Q: The site mixes exposed aromatic rings with charged side chains, so a binder has to cover greasy surface while leaving polar groups with partners. How does a nanobody manage that on the EXLDI protein from Atopobium minutum?
Target: MDDLFEEVHVTLYKDDVECEKVFKGKLVGRCQQHVEGFEIVYRLYETPRQKLACVVRKNPAWSASASFKDETWGEMAQDSNWWKPQYQLHIADNYEELEQLIGQDVVHVLQKSSAPKKVEYLDI
Starting nanobody: QVQLVESGGGLVQAGGSLRLSCAVSGRTSDILFMGWFRQAPGKEREFVATIEASGGSTLYADSVKGRFTISRDTAKNMVFLQMNSLKIEDTALYYCAVLDLERDSFDGGEVYGLYWGQGTQVTVSS

This is the structural model for those sequences.
Amino acid sequence: MDDLFEEVHVTLYKDDVECEKVFKGKLVGRCQQHVEGFEIVYRLYETPRQKLACVVRKNPAWSASASFKDETWGEMAQDSNWWKPQYQLHIADNYEELEQLIGQDVVHVLQKSSAPKKVEYLDI
Amino acid sequence: QVQLVESGGGLVQAGGSLRLSCAVSGRTSDILFMGWFRQAPGKEREFVATIEASGGSTLYADSVKGRFTISRDTAKNMVFLQMNSLKIEDTALYYCAVLDLERDSFDGGEVYGLYWGQGTQVTVSS
């Protein structure tokens, strides 16, 4: 059990003070969204004390196909904050509480991603 | 794991030149961009230059345009910053960065990985 837990590091800002949070968790779910030029990645961990910890990373969708000659991309690239992913950490006792923090649709995807993949071997 | 190591920093007189190098090692999937950033004491890290991996297109901050040149050696997985006509205001800790397009190990979803070096100091004296 304990050998499946990994050390998770999350850098947050609270009242303009940088704070690194560190916890042990087992990755049990994942959800990814693309919203209006941003990539939002949810990683759900179960902790040894049986809490749900959801790390949320929001970053620009740095497109491989974008041209540097694109005026919008060039302006955004010169903004130092554009190169800095933003993190959130949500801790909940159960999935119902987590839904209040990050929404039902996201939690549904997180729970579905944790389900074992069904494999059916066809005798044909 | 991706590791970036910068070198080539040092003390130089205004008007002089330096060439920074960044060696990229470890496992990368599909590098999209490589670049240089800098941070002067008491200031935020700022963009300096980037080069697109696939097409070689470059982008420079206005403050260094015409003086700095970014280039890369694809075979050796290195990126360089040639700095000419150096000014006192170029004094900073210079960081190499790599933007990699990766697959999340949990479910194979596409994600971006942004990696930074530890920095190399450039000090320009009058």

A: All structures and effects of replacements here are computed predictions, not measurements. Numbering is sequential along each chain, with no antibody scheme. Initially, the binder's CDR3 reaches the target's Arg30, Arg43, Trp62 and Trp83, while CDR1 and CDR2 meet its Phe68 and Trp73. Each mutant is compared with the template, the best design so far.

Q: What does L32I/L99V/L114Y do?

A: The modelled interface improves, and this becomes the template. In CDR1, residue 32 trades the target's Ala64 for Trp62. In CDR3, Val99 touches both target Trp62 and Trp83, where leucine reached only Trp62. Tyr114 keeps the packing on Trp83, adds the target's Lys84 and Pro85, and hydrogen-bonds to Trp62, which leucine's side chain cannot do. All three may contribute.

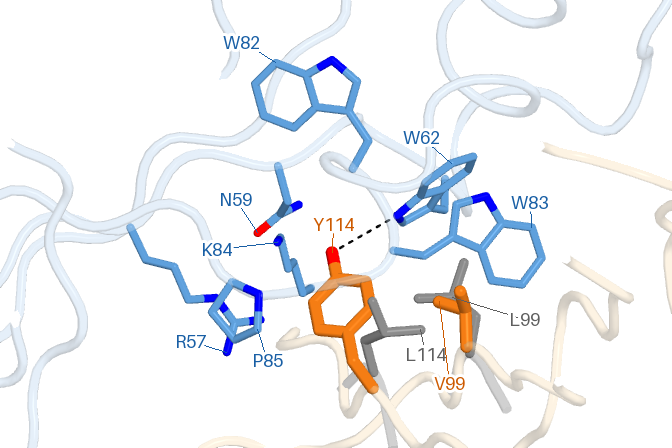
L114Y and L99V near target Trp62 and Trp83, with old side chains gray, new ones orange and target residues blue. Dashes in these pictures mark polar contacts in a single prediction; a bond that most other predictions lack is treated as absent in the text.

Q: And S54I/G108D/Y112P?

A: Predicted affinity decreases sharply. Binder positions 54 and 108 have no steady contact before or after. Tyr112 in CDR3, however, packed against the target's Glu39, Asn59, Trp62 and Ser63 and hydrogen-bonded to Arg57, Trp62 and Ser63. Proline, lacking both hydroxyl and backbone NH, keeps only the packing on Asn59 and Trp62, making it the likeliest cause.

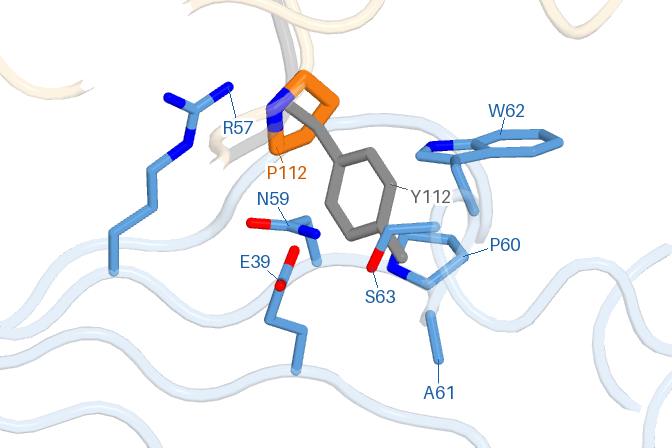
Y112P beside target Glu39, Arg57, Asn59, Trp62 and Ser63.

Q: How does F33I/E52T/A53S fare?

A: It is expected to enhance affinity and is the new template. Ile33 gives up the target's Phe68 but keeps Trp62, Trp73 and Trp83. In CDR2, Thr52 retains Phe68 and adds Trp73, while position 53 still has no steady contact. Compact, uncharged side chains plausibly suit these rings better than a bulky phenyl and a carboxylate.

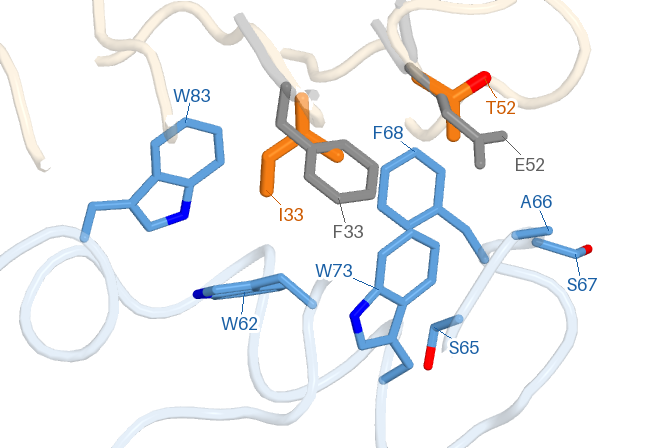
F33I and E52T among target Trp62, Phe68, Trp73 and Trp83.

Q: What about S54I/L101R/G108D?

A: The calculation disfavors it. Leu101 in CDR3 rested against the target's Ser63, which arginine hardly reaches, and the binder's Asp104 loses its salt bridge to target Arg30. Positions 54 and 108 again make no steady contact, though they could affect loop shape.

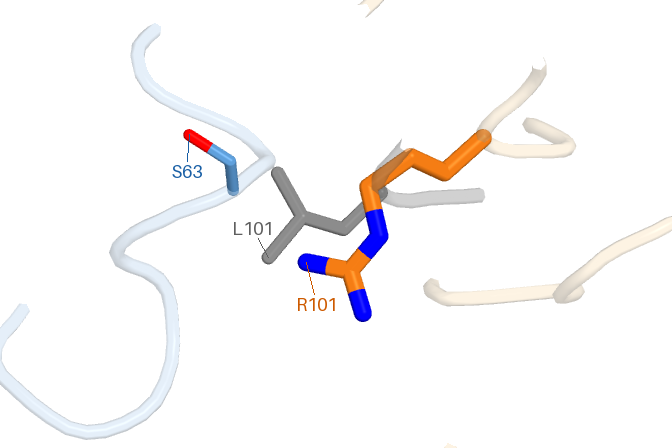
L101R next to target Ser63.

Q: What happens with M34F/I51V/Y114W?

A: The modelled interface deteriorates, and the pose shifts. Binder residues 34 and 51 lose their faint contacts with the target's Trp83 and Phe68. Trp114 packs among target Trp62, Trp82 and Trp83 and bonds to the Trp83 backbone, but loses tyrosine's hydrogen bonds to Asn59 and Trp62. A larger ring apparently does not make up for the hydroxyl.

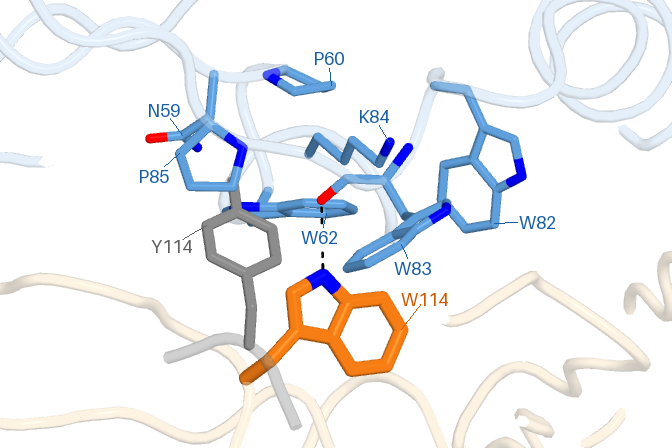
Y114W with target Asn59, Trp62, Trp82 and Trp83.

Q: And A97P/V98P/F106V, all in CDR3?

A: This is expected to hurt badly, and no reliable pose emerges. In the template, Ala97 and, marginally, Val98 touch the target's Trp83, while Phe106 lies along the target strand from Leu27 to Arg30. Consecutive prolines may distort the loop's base, and valine offers less surface than phenylalanine.

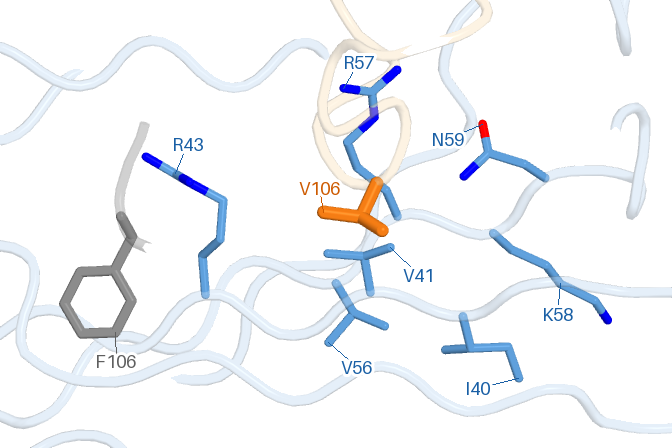
F106V laid onto the template's pose, with target Val41, Arg43 and Arg57.

Q: What does I33F/V99L/E110L give?

A: A large decrease in predicted affinity. Phe33 gains the target's Ala66 and Phe68 but loses Trp73, and Leu99 loses Trp83. Leu110 keeps glutamate's backbone hydrogen bond to target Gln32 but not the one to Arg30. The binder's Ile32 and Thr52 also lose contacts, suggesting that the bulkier residues disturb their neighbors.

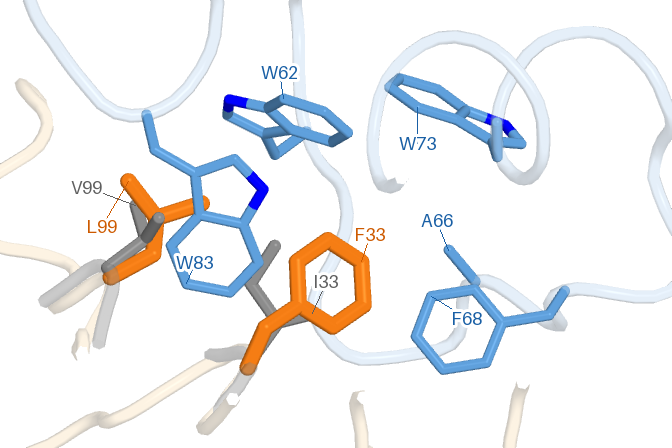
I33F and V99L among target Trp62, Phe68, Trp73 and Trp83.

Q: How about L101P/D104N/Y112R?

A: It is strongly disfavored, and the binder cannot be placed with confidence. Asn104 lacks the charge that paired aspartate with the target's Arg30 and Arg43. Arg112 removes tyrosine's ring and puts a positive charge where the binder met target Arg57. Proline also replaces the leucine that touched target Ser63. Any of these could matter.

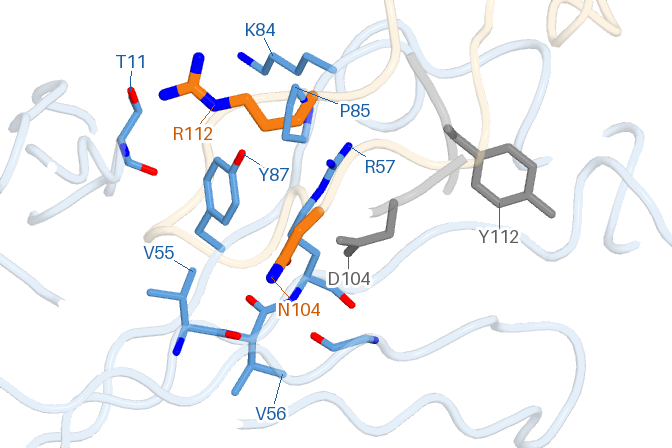
Y112R and D104N laid onto the template's pose, with target Val41, Arg57 and Lys84.

Q: And D107E/G109A/Y114M?

A: The modelled interface deteriorates severely, leaving no dependable pose. Glu107 keeps the charge that paired with the target's Arg30 but lengthens its reach. Ala109 may restrict the loop where glycine grazed target Arg30 and Gln32. Methionine has neither the ring nor the hydroxyl of Tyr114. Their effects cannot be separated.

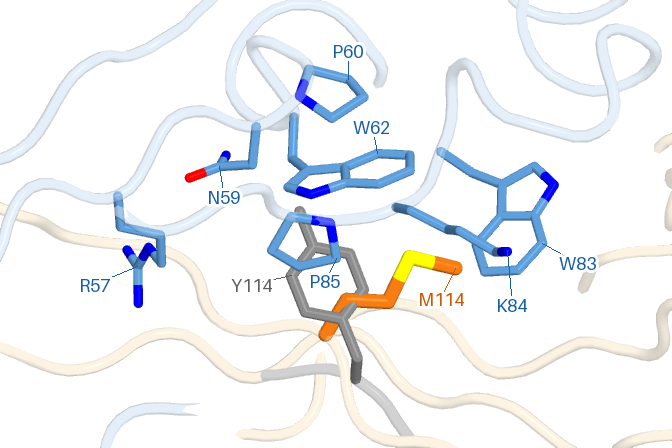
Y114M near target Asn59, Trp62, Trp83 and Pro85.

Q: What comes of I51Y/T52M/F106Q?

A: It is expected to reduce affinity. Tyr51 makes no steady contact, and Met52 keeps the target's Phe68 but trades Trp73 for Ala66 and Ser67. Gln106 leaves the target's Leu27 to Arg30 stretch and only brushes Glu6 and Arg43. The binder's Asp104 loses Arg30, although Asp107 gains Arg43. Phenylalanine may hold this part of CDR3 in place.

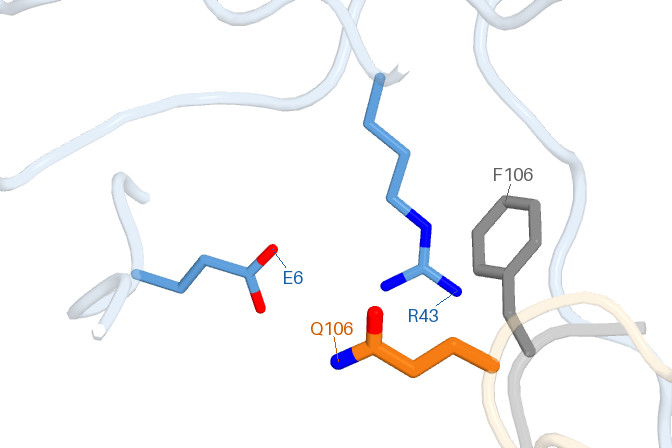
F106Q near target Glu6 and Arg43, with the old binder laid onto the new pose.

Q: And I32Y/T52I/D107N?

A: Predicted affinity falls steeply, and the pose is uncertain. Tyrosine may be too large where Ile32 met the target's Trp62 and Ser63. Isoleucine removes threonine's hydroxyl beside target Phe68 and Trp73, and Asn107 cannot form aspartate's salt bridge to target Arg30.

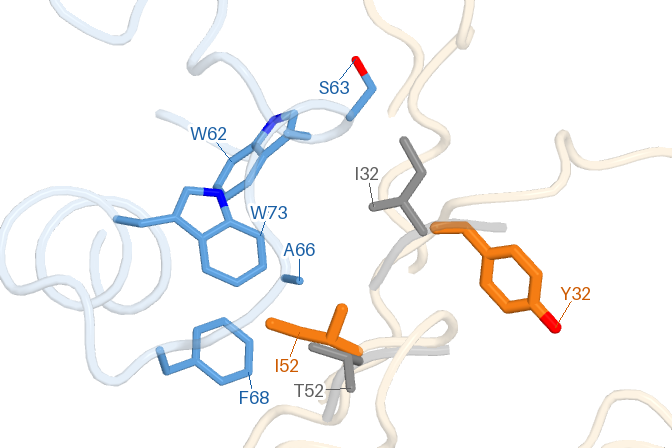
I32Y and T52I laid onto the template's pose, with target Trp62, Ser63, Phe68 and Trp73.

Q: What about S57T/L59V/V98I?

A: These replacements are expected to hurt. In CDR2, Ser57 packed on the target's Ser67 and Phe68 and hydrogen-bonded to the Phe68 backbone; threonine touches Trp73 instead. Val59 keeps target Gln78 but swaps Phe68 and Gly74 for Trp73. Ile98, like valine, only grazes target Trp83. CDR2's weakened hold on Phe68 is a plausible cause.

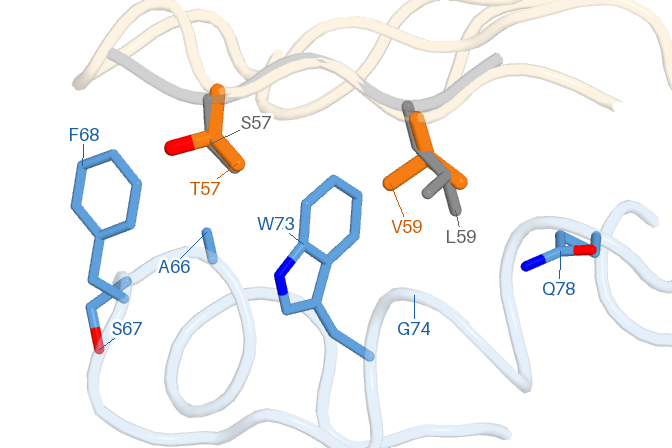
L59V and S57T near target Phe68, Trp73, Gly74 and Gln78.

Q: How does I33Y/S57D/Y114L do?

A: The calculation disfavors it heavily, and the pose moves. Tyr33 gains the target's Phe68 but loses Trp83. Asp57 still touches Phe68, without serine's hydrogen bond. Leu114 retains target Trp83 and Pro85 but has no hydrogen bond to Asn59 or Trp62. Packing alone seems insufficient at these two positions.

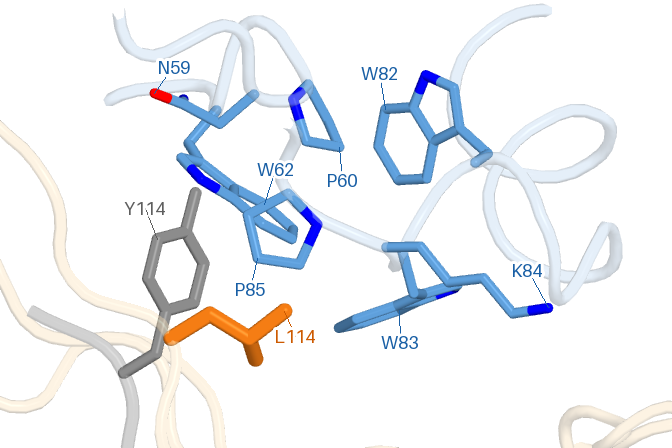
Y114L beside target Asn59, Trp62, Trp83 and Pro85.

Q: And S57G/L59Q/Y114R?

A: Affinity is predicted to decrease greatly. Gly57 has no steady contact, and Gln59 keeps only the target's Gly74, so both let go of Phe68. Arg114 hydrogen-bonds to the backbone of target Pro60 and Trp82 instead of to Asn59 and Trp62. The new bonds apparently do not offset the losses.

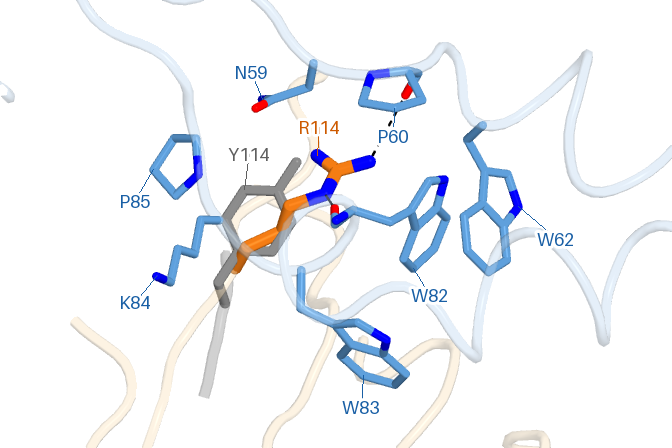
Y114R with target Asn59, Pro60, Trp62 and Trp82.

Q: What does I33F/M34Y/E110P do?

A: The modelled interface deteriorates. Phe33 again exchanges the target's Trp73 for Phe68, and the binder's Thr52 again loses Trp73. Tyr34, like methionine, scarcely touches target Trp83. Pro110 keeps the backbone hydrogen bond to target Arg30 but loses the one to Gln32. The recurring loss of Trp73 suggests that isoleucine fits position 33 better.

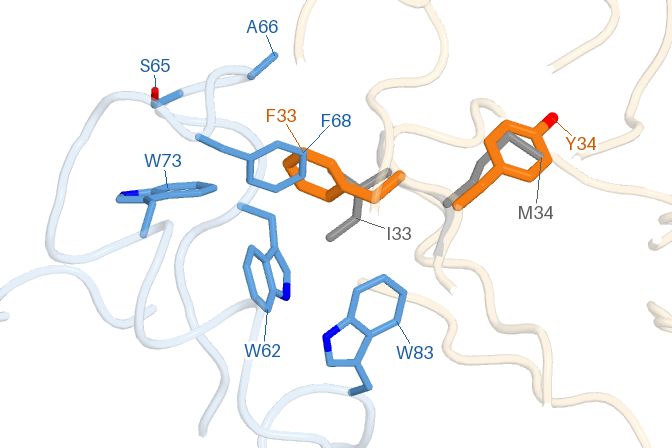
I33F and M34Y near target Trp62, Phe68, Trp73 and Trp83.

Q: Which design comes out best overall?

A: The one carrying L32I/F33I/E52T/A53S/L99V/L114Y. Its modelled interface is confident and much improved over the start.
Final nanobody: QVQLVESGGGLVQAGGSLRLSCAVSGRTSDIIIMGWFRQAPGKEREFVATITSSGGSTLYADSVKGRFTISRDTAKNMVFLQMNSLKIEDTALYYCAVVDLERDSFDGGEVYGYYWGQGTQVTVSS

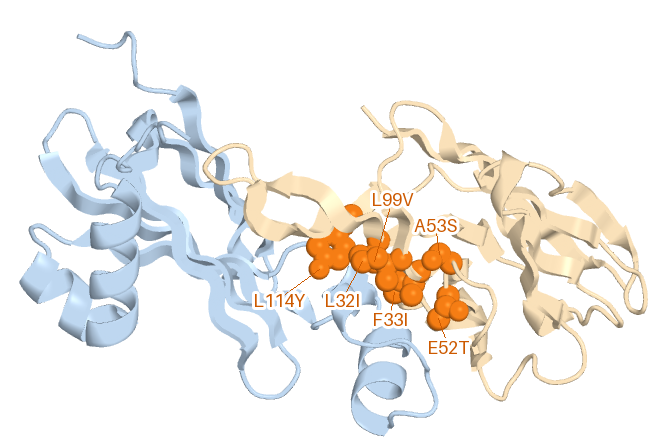
The whole final complex, target pale blue and binder pale orange, with side chains that differ from the start as orange spheres.

Q: So what does this target want from a binder?

A: Replacements came in groups, so single-position preferences are inferences. The predictions favor compact, branched side chains, the binder's Ile32, Ile33, Thr52 and Val99, against the target's Trp62, Phe68, Trp73 and Trp83. They favor tyrosines at binder positions 112 and 114, which both pack and hydrogen-bond around target Trp62. The binder's Asp104 and Asp107 complement the target's Arg30, Phe106 covers that strand, and Ser57 and Leu59 hold target Phe68.

The predictions argue against aromatic bulk at binder positions 32 and 33, new prolines in CDR3, neutralizing the aspartates, and giving up Phe106 or either tyrosine.